Interviewer: What surface does this nanobody cover on its target, a PD-(D/E)XK nuclease superfamily protein from Actinomycetes?

The target sequence is: MTADPRSFVRPDGTFDLPKMISEFTEFWMEHGEFLTSRDYYHEAAPQLVLMGFLQRVVNGGGYVDREYGVGTGRTDLLIRWPHTAEDGTRRLQREALELKVWREGRADPLRAGLGQLDRYLDRLGLATGVLVIFDQRPNAEDIVERTVITTATSPAGRTVTLVRA

The starting nanobody is: EVQLVESGGGLVQPGGSLRLSCTTSTSFFKKYNMGWYRQAPGKQRELVASIESSGAAVYADSMKGRFTISRDNARNTVFLEMNNLTTEDTAVYYCNAKLLIRIGDIRNYWGQGTQVTVSS

A model of the two together, with the target as the first chain:
Amino acid sequence: MTADPRSFVRPDGTFDLPKMISEFTEFWMEHGEFLTSRDYYHEAAPQLVLMGFLQRVVNGGGYVDREYGVGTGRTDLLIRWPHTAEDGTRRLQREALELKVWREGRADPLRAGLGQLDRYLDRLGLATGVLVIFDQRPNAEDIVERTVITTATSPAGRTVTLVRA
Amino acid sequence: EVQLVESGGGLVQPGGSLRLSCTTSTSFFKKYNMGWYRQAPGKQRELVASIESSGAAVYADSMKGRFTISRDNARNTVFLEMNNLTTEDTAVYYCNAKLLIRIGDIRNYWGQGTQVTVSS
């Protein structure tokens, strides 16, 4: 196992989802505007920026499964992180994310996104997950001011992590 | 610790309306996900509605559009407008504030509750 100064693996072998999200939001505040701008010739959809970040983070230790909702601006992601528990058994950590893009002329996708995350978590049998909303409206707040990690309560009553970016 | 003080409960006839208010003691109100829950006698506490700092609201599937949550960040207050009330809405209504300290670490604060009774 190659040591990585920015390792996202906890001492018990599990994937450090909180650290990943925190480091992604720092990366996003620094680079997200440039990476998604037409002015740089390689305009990336915000969900692709996150997926690229995740693939780099899990490389060699885990997997990112994805499902796209064509024409809806939604992406379901599942991080699968195999590891060996302290008792020697092989375990699979699963972390679910729902990605939404908020574009001009559309309502805040929070309610719809939480409903979609509920259905995704139901299929997976998971108690919680992460909703990421990329605010890509022309009138959005400055990227540093709008990029926040907080909590939300889904229609099914789940408390989930909410990232606005 | 955050204190939450509910008001606006009381006795109302079926078909009536009430407005609940909850004022918080924290100067960091804007960071909290606020909500209303209710608990009828002998039942579990259930979500009614929650509202994120931006004003975006989420309603439990069972509420069917009769209730509206809103917040006033300048006055550290969250509201629940309840319309077309039925006897099934009789419960103690609780204000809730949630703050994410870090992922996996959520602080969860409750008010003492305000009684809503719907009877003819």

Designer: It covers threonine-rich strands, the loop between them and parts of nearby helices. Numbering runs sequentially along each chain rather than by an antibody scheme. All structures and binding outcomes here are computed, and none is measured.

Interviewer: With the starting design as our reference, what does Tyr59→Leu do?

Designer: Tyr59, in the binder's CDR2 loop, only grazes target Arg111 and Pro155. The variant is predicted to bind worse and has no reliable pose. Such light contacts don't explain the loss.

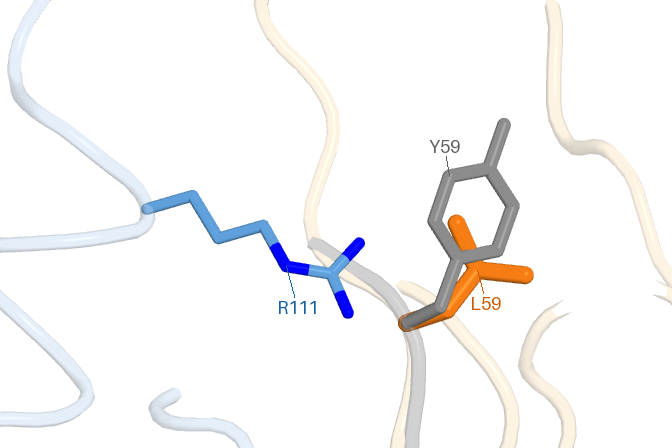
Binder Tyr59→Leu near target Arg111, with the old side chain gray, the new one orange and the target residue blue. The close-ups each come from a single predicted structure, whose polar contacts are dashed; the text counts only contacts that most of the models share.

Interviewer: What about Asn33→Tyr together with Ala56→His?

Designer: Asn33, in CDR1, rests against target Thr151 and hydrogen-bonds to its backbone. Ala56, in CDR2, brushes target Asp108, Leu110 and Arg164. This variant is predicted to bind more weakly, and its placement is uncertain. Either ring might crowd the interface, but their effects can't be separated.

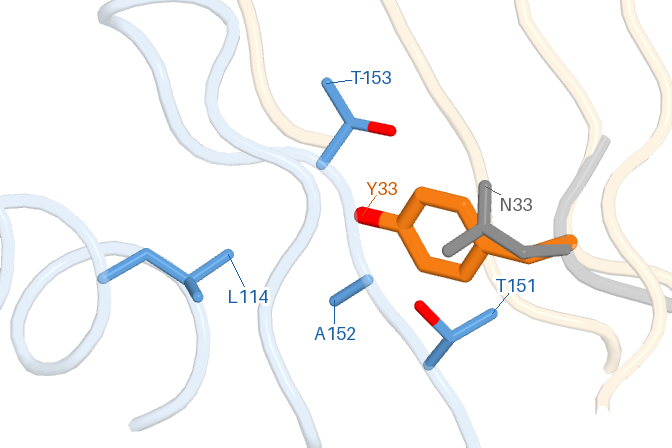
Binder Asn33→Tyr with target Leu114, Thr151, Ala152 and Thr153.

Interviewer: How does Leu100→Tyr fare?

Designer: Leu100, in CDR3, lies against Ile149 and Thr150 on a target strand. With tyrosine, the nanobody is predicted to bind worse. No dependable contacts emerge, though a broad ring with a polar tip may fit this spot less well than a branched aliphatic chain.

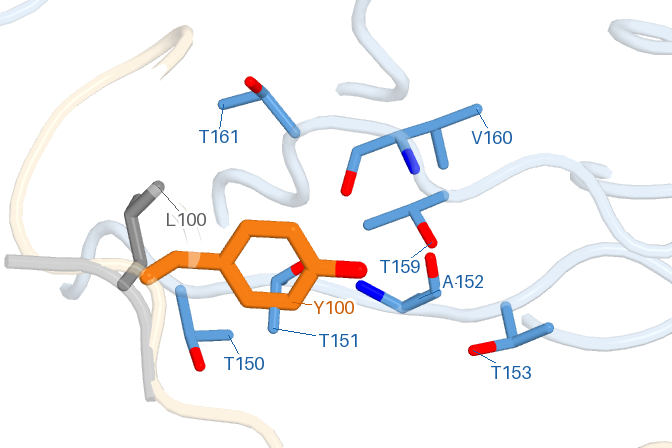
Binder Leu100→Tyr laid onto the reference pose, near target Thr150, Thr151, Thr159 and Thr161.

Interviewer: And Leu100→Phe?

Designer: This replaces the same leucine over target Ile149 and Thr150, and it too is predicted to bind worse, without a settled pose. Phenylalanine lacks tyrosine's hydroxyl, which suggests that being hydrophobic is not enough here and that shape matters.

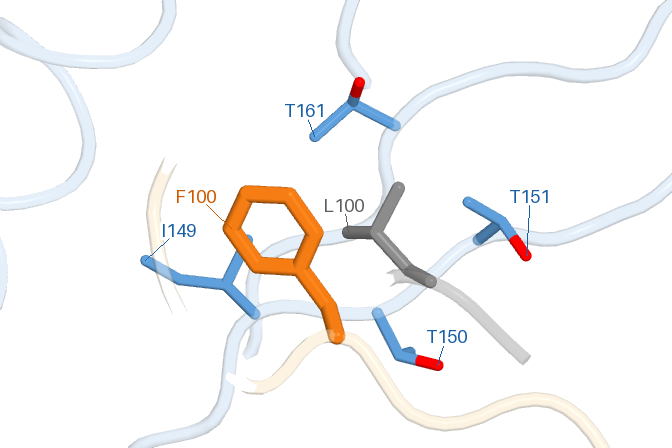
Binder Leu100→Phe with target Ile149, Thr150, Thr151 and Thr161.

Interviewer: What happens with Leu100→His?

Designer: A smaller, more polar ring takes leucine's place beside target Ile149 and Thr150. The variant is predicted to bind more weakly. Its contacts are unresolved, but histidine probably reproduces neither the shape nor the nonpolar surface that leucine offers the target's isoleucine.

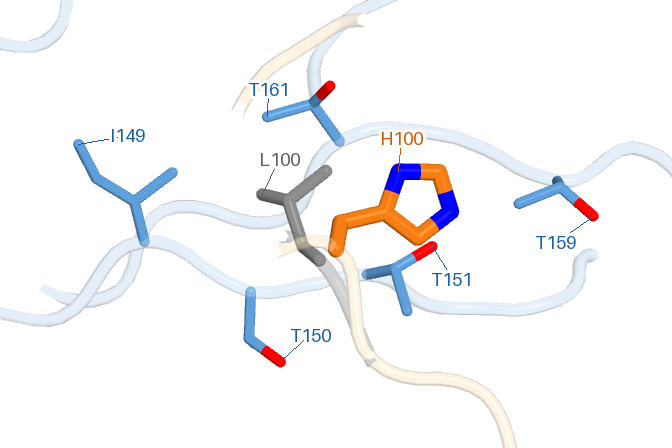
Binder Leu100→His laid onto the reference pose, near target Ile149, Thr150 and Thr151.

Interviewer: What comes of pairing Glu52→Tyr with Ile103→Val?

Designer: Glu52, in CDR2, forms a salt bridge with target Arg164 while sitting near the like-charged Asp108. Ile103, in CDR3, contacts target Pro18, Ile21 and Ile149. The variant is predicted to bind worse, with no trustworthy pose. Tyrosine can't form that salt bridge and valine offers less nonpolar surface, so either could contribute.

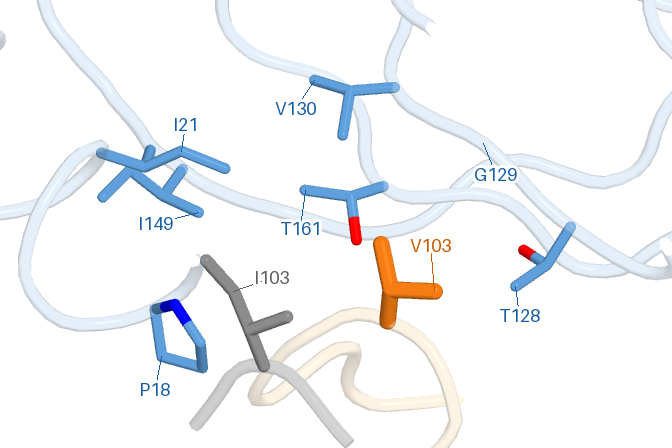
Binder Ile103→Val laid onto the reference pose, near target Pro18, Ile21 and Ile149.

Interviewer: And Ala57→Ser with Tyr59→Leu?

Designer: Both original CDR2 residues lightly touch target Arg111, and the tyrosine also skims Pro155. This combination is predicted to bind more weakly and can't be placed with confidence. The leucine substitution is unfavorable alone, so we learn little about serine.

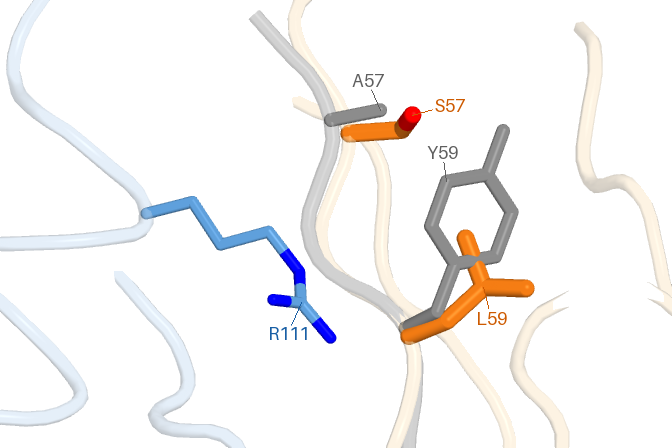
Binder Tyr59→Leu and Ala57→Ser with target Arg111.

Interviewer: What does Ala57→Glu do by itself?

Designer: Ala57 makes only glancing contact with target Arg111. With glutamate there, the nanobody is predicted to bind worse. One might expect attraction to the arginine, but there is no reliable pose to support that, and the contacts leave the loss unexplained.

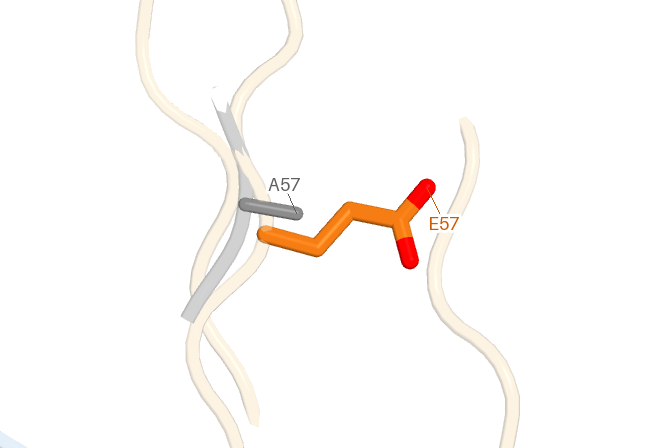
Binder Ala57→Glu, with no target residue close enough to be drawn.

Interviewer: How about Leu100→Ala?

Designer: That trims the side chain resting on target Ile149 and Thr150 to a methyl group. The variant is predicted to bind more weakly, and its position is unclear. Alanine probably can't reach the strand. Taken with the ring substitutions, this suggests a preference for leucine's particular size and shape.

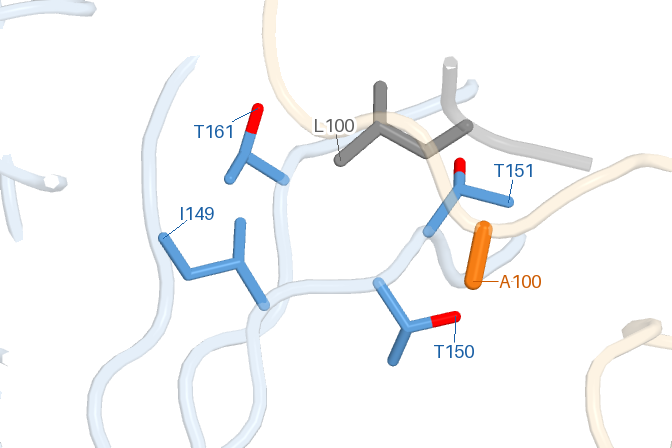
Binder Leu100→Ala laid onto the reference pose, near target Ile149, Thr150, Thr151 and Thr161.

Interviewer: What about Glu52→Asp with Ile103→Val?

Designer: These shorten the glutamate that pairs with target Arg164 and the isoleucine that meets target Pro18, Ile21 and Ile149. The result is predicted to bind worse, with no firm arrangement on the target. Aspartate keeps the charge but may lack the reach. However, both variants at binder position 52 carry the valine, which could account for both losses.

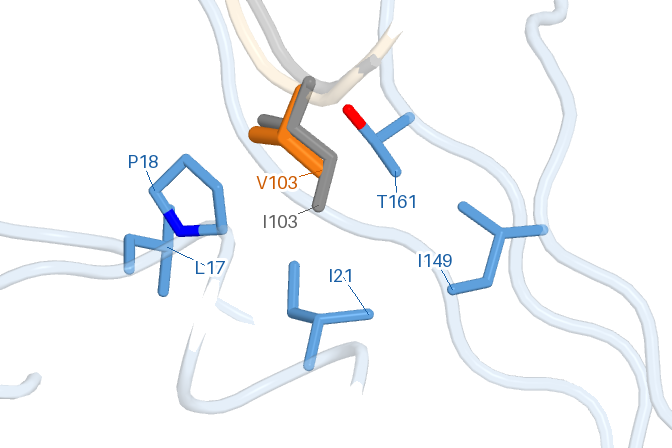
Binder Ile103→Val with target Leu17, Pro18, Ile21, Ile149 and Thr161.

Interviewer: And Ile103→Pro?

Designer: Here the isoleucine against target Pro18, Ile21 and Ile149 is the only residue changed. The variant is predicted to bind far more tightly and becomes the reference. Proline keeps the contacts with Pro18 and Ile149 but not Ile21. Elsewhere, binder Asn33 trades its hydrogen bond to the backbone of target Thr151 for one to Thr153. Since proline adds no packing partner, a plausible reason is that its ring restricts the backbone and holds CDR3 in a suitable shape.

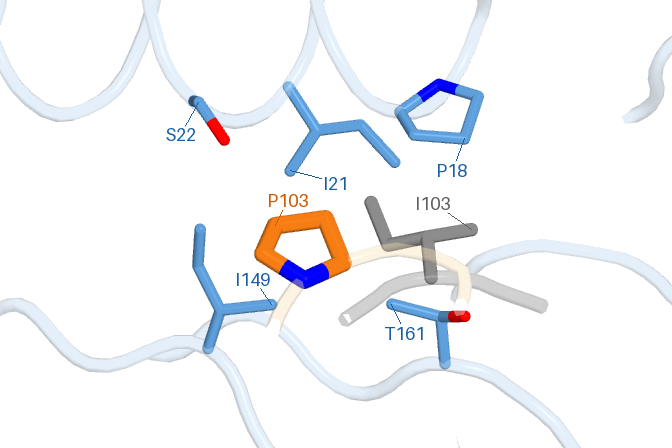
Binder Ile103→Pro with target Pro18, Ile21, Ser22, Ile149 and Thr161.

Interviewer: With Pro103 carried forward, what does Ile106→Pro do?

Designer: Ile106, also in CDR3, lies across target Thr151 and Thr159. This variant is predicted to bind far worse and has no dependable pose. Proline removes a backbone hydrogen-bond donor and limits the backbone's angles, which at this position may distort the loop.

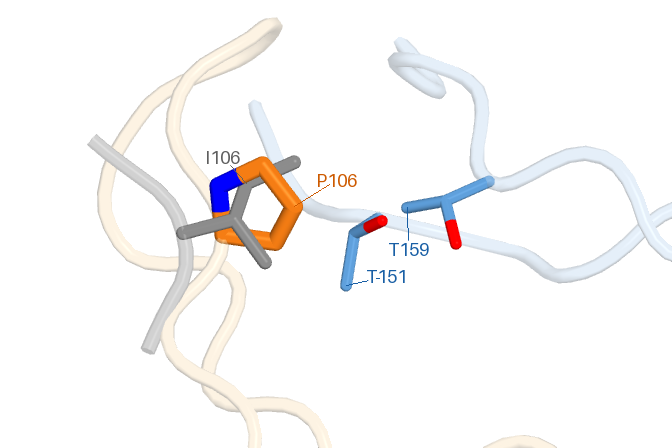
Binder Ile106→Pro laid onto the reference pose, near target Thr151 and Thr159.

Interviewer: How does Phe28→Asp with Asn33→Phe fare?

Designer: Both are in CDR1. Phe28 has no persistent target contact, while Asn33 hydrogen-bonds to target Thr153. The variant is predicted to bind better, so both substitutions join the reference. Asp28 likewise makes no steady contact, but Phe33 lies along target Thr151, Ala152 and Thr153. Binder Glu52 also shifts its packing from target Leu162 to Arg164. The ring plausibly suits the methyl groups of threonine and alanine, though no variant isolates its contribution. The similar tyrosine appears only alongside Ala56→His, so the two rings can't be compared directly.

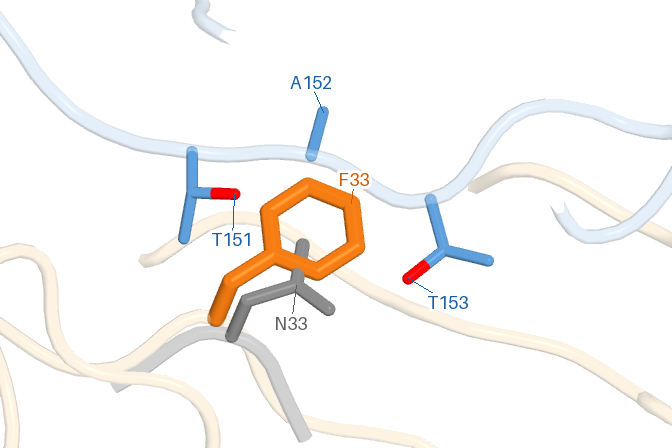
Binder Asn33→Phe with target Thr151, Ala152 and Thr153.

Interviewer: What about Ala57→Leu with Gly104→Ser?

Designer: Ala57 grazes target Arg111, and Gly104, in CDR3, grazes target Pro18. With both replaced, the nanobody is predicted to bind much more weakly, and its placement is uncertain. Leucine may be too bulky, or the loop may need glycine's backbone freedom next to binder Pro103. The light contacts don't settle it.

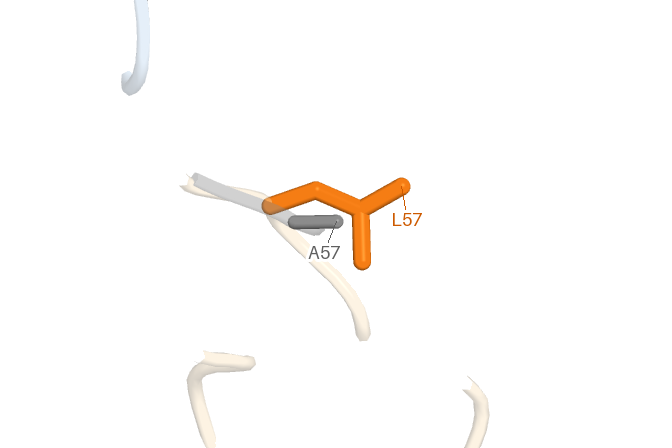
Binder Ala57→Leu laid onto the reference pose, with no target residue close enough to be drawn.

Interviewer: And Val58→Ile with Leu100→Phe?

Designer: Val58, in CDR2, nestles among target Leu110, Leu114 and Pro155, while Leu100 meets target Ile149 and Thr150. The variant is predicted to bind far worse, with no reliable contacts to inspect. Phenylalanine is already unfavorable alone in the starting design. Isoleucine might overfill the valine's niche, but its share is unknown.

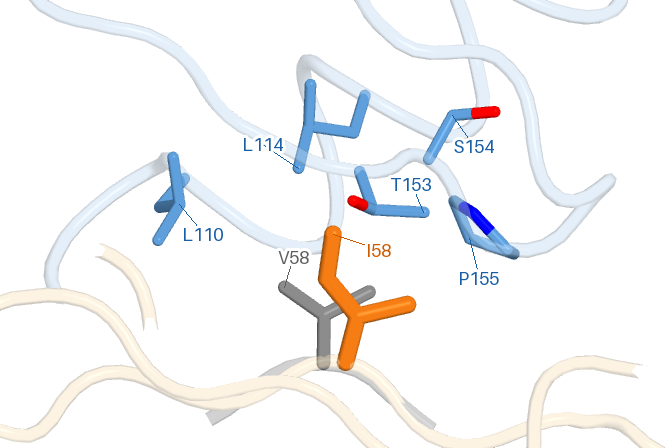
Binder Val58→Ile laid onto the reference pose, near target Leu110, Leu114 and Pro155.

Interviewer: What happens with Ile106→Val?

Designer: The side chain over target Thr151 and Thr159 loses a carbon. The variant is predicted to bind about as well as the reference, which keeps its isoleucine. Valine touches the same threonines, while binder Leu100 gains contact with target Thr151 and binder Lys98 loses contact with target Thr159. Either branched side chain seems sufficient here.

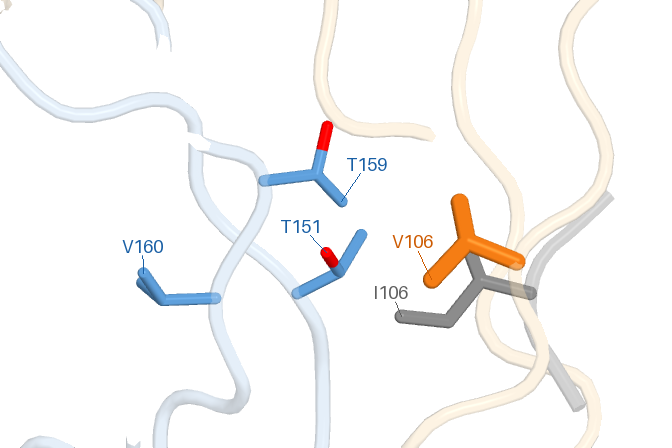
Binder Ile106→Val with target Thr151, Thr159 and Val160.

Interviewer: How about Val58→Ile with Gly104→Glu?

Designer: Val58 sits against target Leu110, Leu114 and Pro155, and Gly104 just reaches target Pro18. This pair is predicted to bind much more weakly, without a settled pose. Crowding in CDR2 or lost flexibility in CDR3 could be responsible, but neither position is ever changed alone.

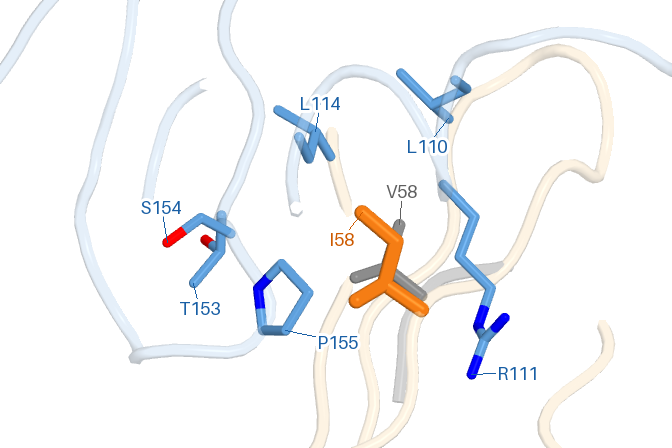
Binder Val58→Ile laid onto the reference pose, near target Leu110, Arg111, Leu114 and Pro155.

Interviewer: What does Ala56→Val do?

Designer: In the current reference, Ala56 rests on target Leu110. With valine, the nanobody is predicted to bind more tightly, and the substitution is kept. Val56 touches both Leu110 and Asp108 of the target. Binder Ala57 gains a backbone hydrogen bond to target Arg111 and binder Leu100 reaches target Thr151, while binder Glu52 loses its packing against target Arg164 but retains the salt bridge. The added methyl groups probably fill space beside the target leucine and help seat CDR2.

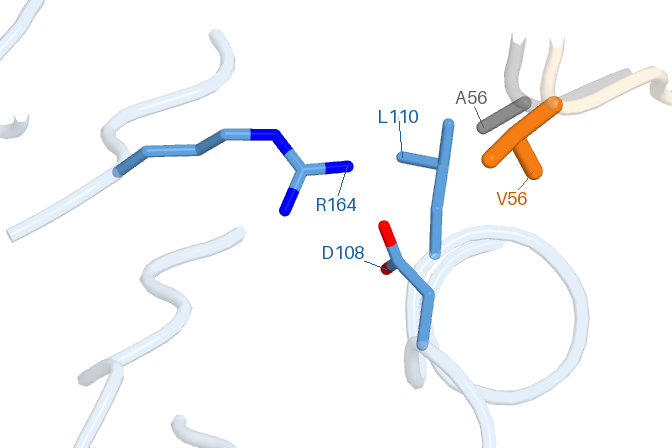
Binder Ala56→Val with target Asp108, Leu110 and Arg164.

Interviewer: Which design comes out best overall?

Designer: The one carrying Phe28→Asp, Asn33→Phe, Ala56→Val and Ile103→Pro. It is predicted to bind far better than the start, and its interface is modelled with confidence.

Its sequence is: EVQLVESGGGLVQPGGSLRLSCTTSTSDFKKYFMGWYRQAPGKQRELVASIESSGVAVYADSMKGRFTISRDNARNTVFLEMNNLTTEDTAVYYCNAKLLIRPGDIRNYWGQGTQVTVSS

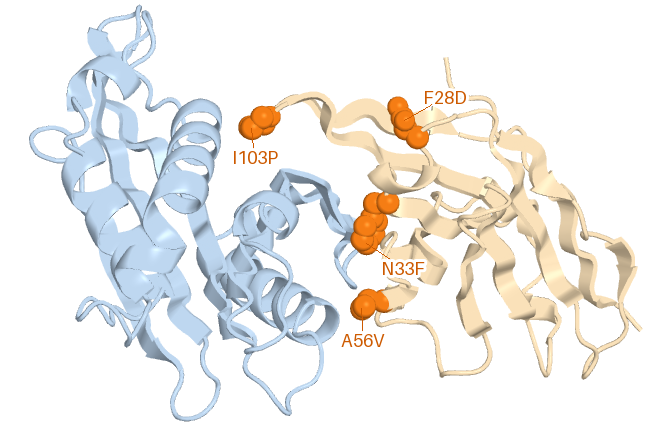
The whole final complex, with the target pale blue, the binder pale orange and the side chains that differ from the start as orange spheres.

Interviewer: So what does this target want from a binder?

Designer: The predictions favor closely fitted nonpolar side chains over the target's strands. Binder Phe33 covers target Thr151 through Thr153, binder Leu100 covers target Ile149 through Thr151, and isoleucine or valine at binder position 106 spans target Thr151 and Thr159, with binder Lys98 also touching the latter. The clearest single gain is proline at binder position 103, against target Pro18 and Ile149.

In CDR2, they favor compact residues: Val56 against target Asp108 and Leu110, Ala57 with its backbone bond to target Arg111, and Val58 against target Leu114 and Pro155. Binder Glu52 supplies the salt bridge to target Arg164. Framework Leu47 and Asp61 both meet the target loop at Pro155, though neither is varied.

The predictions argue against aromatic rings or alanine at binder position 100, proline at 106, glutamate at 57 and leucine at 59. They also lean toward keeping the binder's Glu52, Val58 and Gly104, although that evidence comes only from paired substitutions.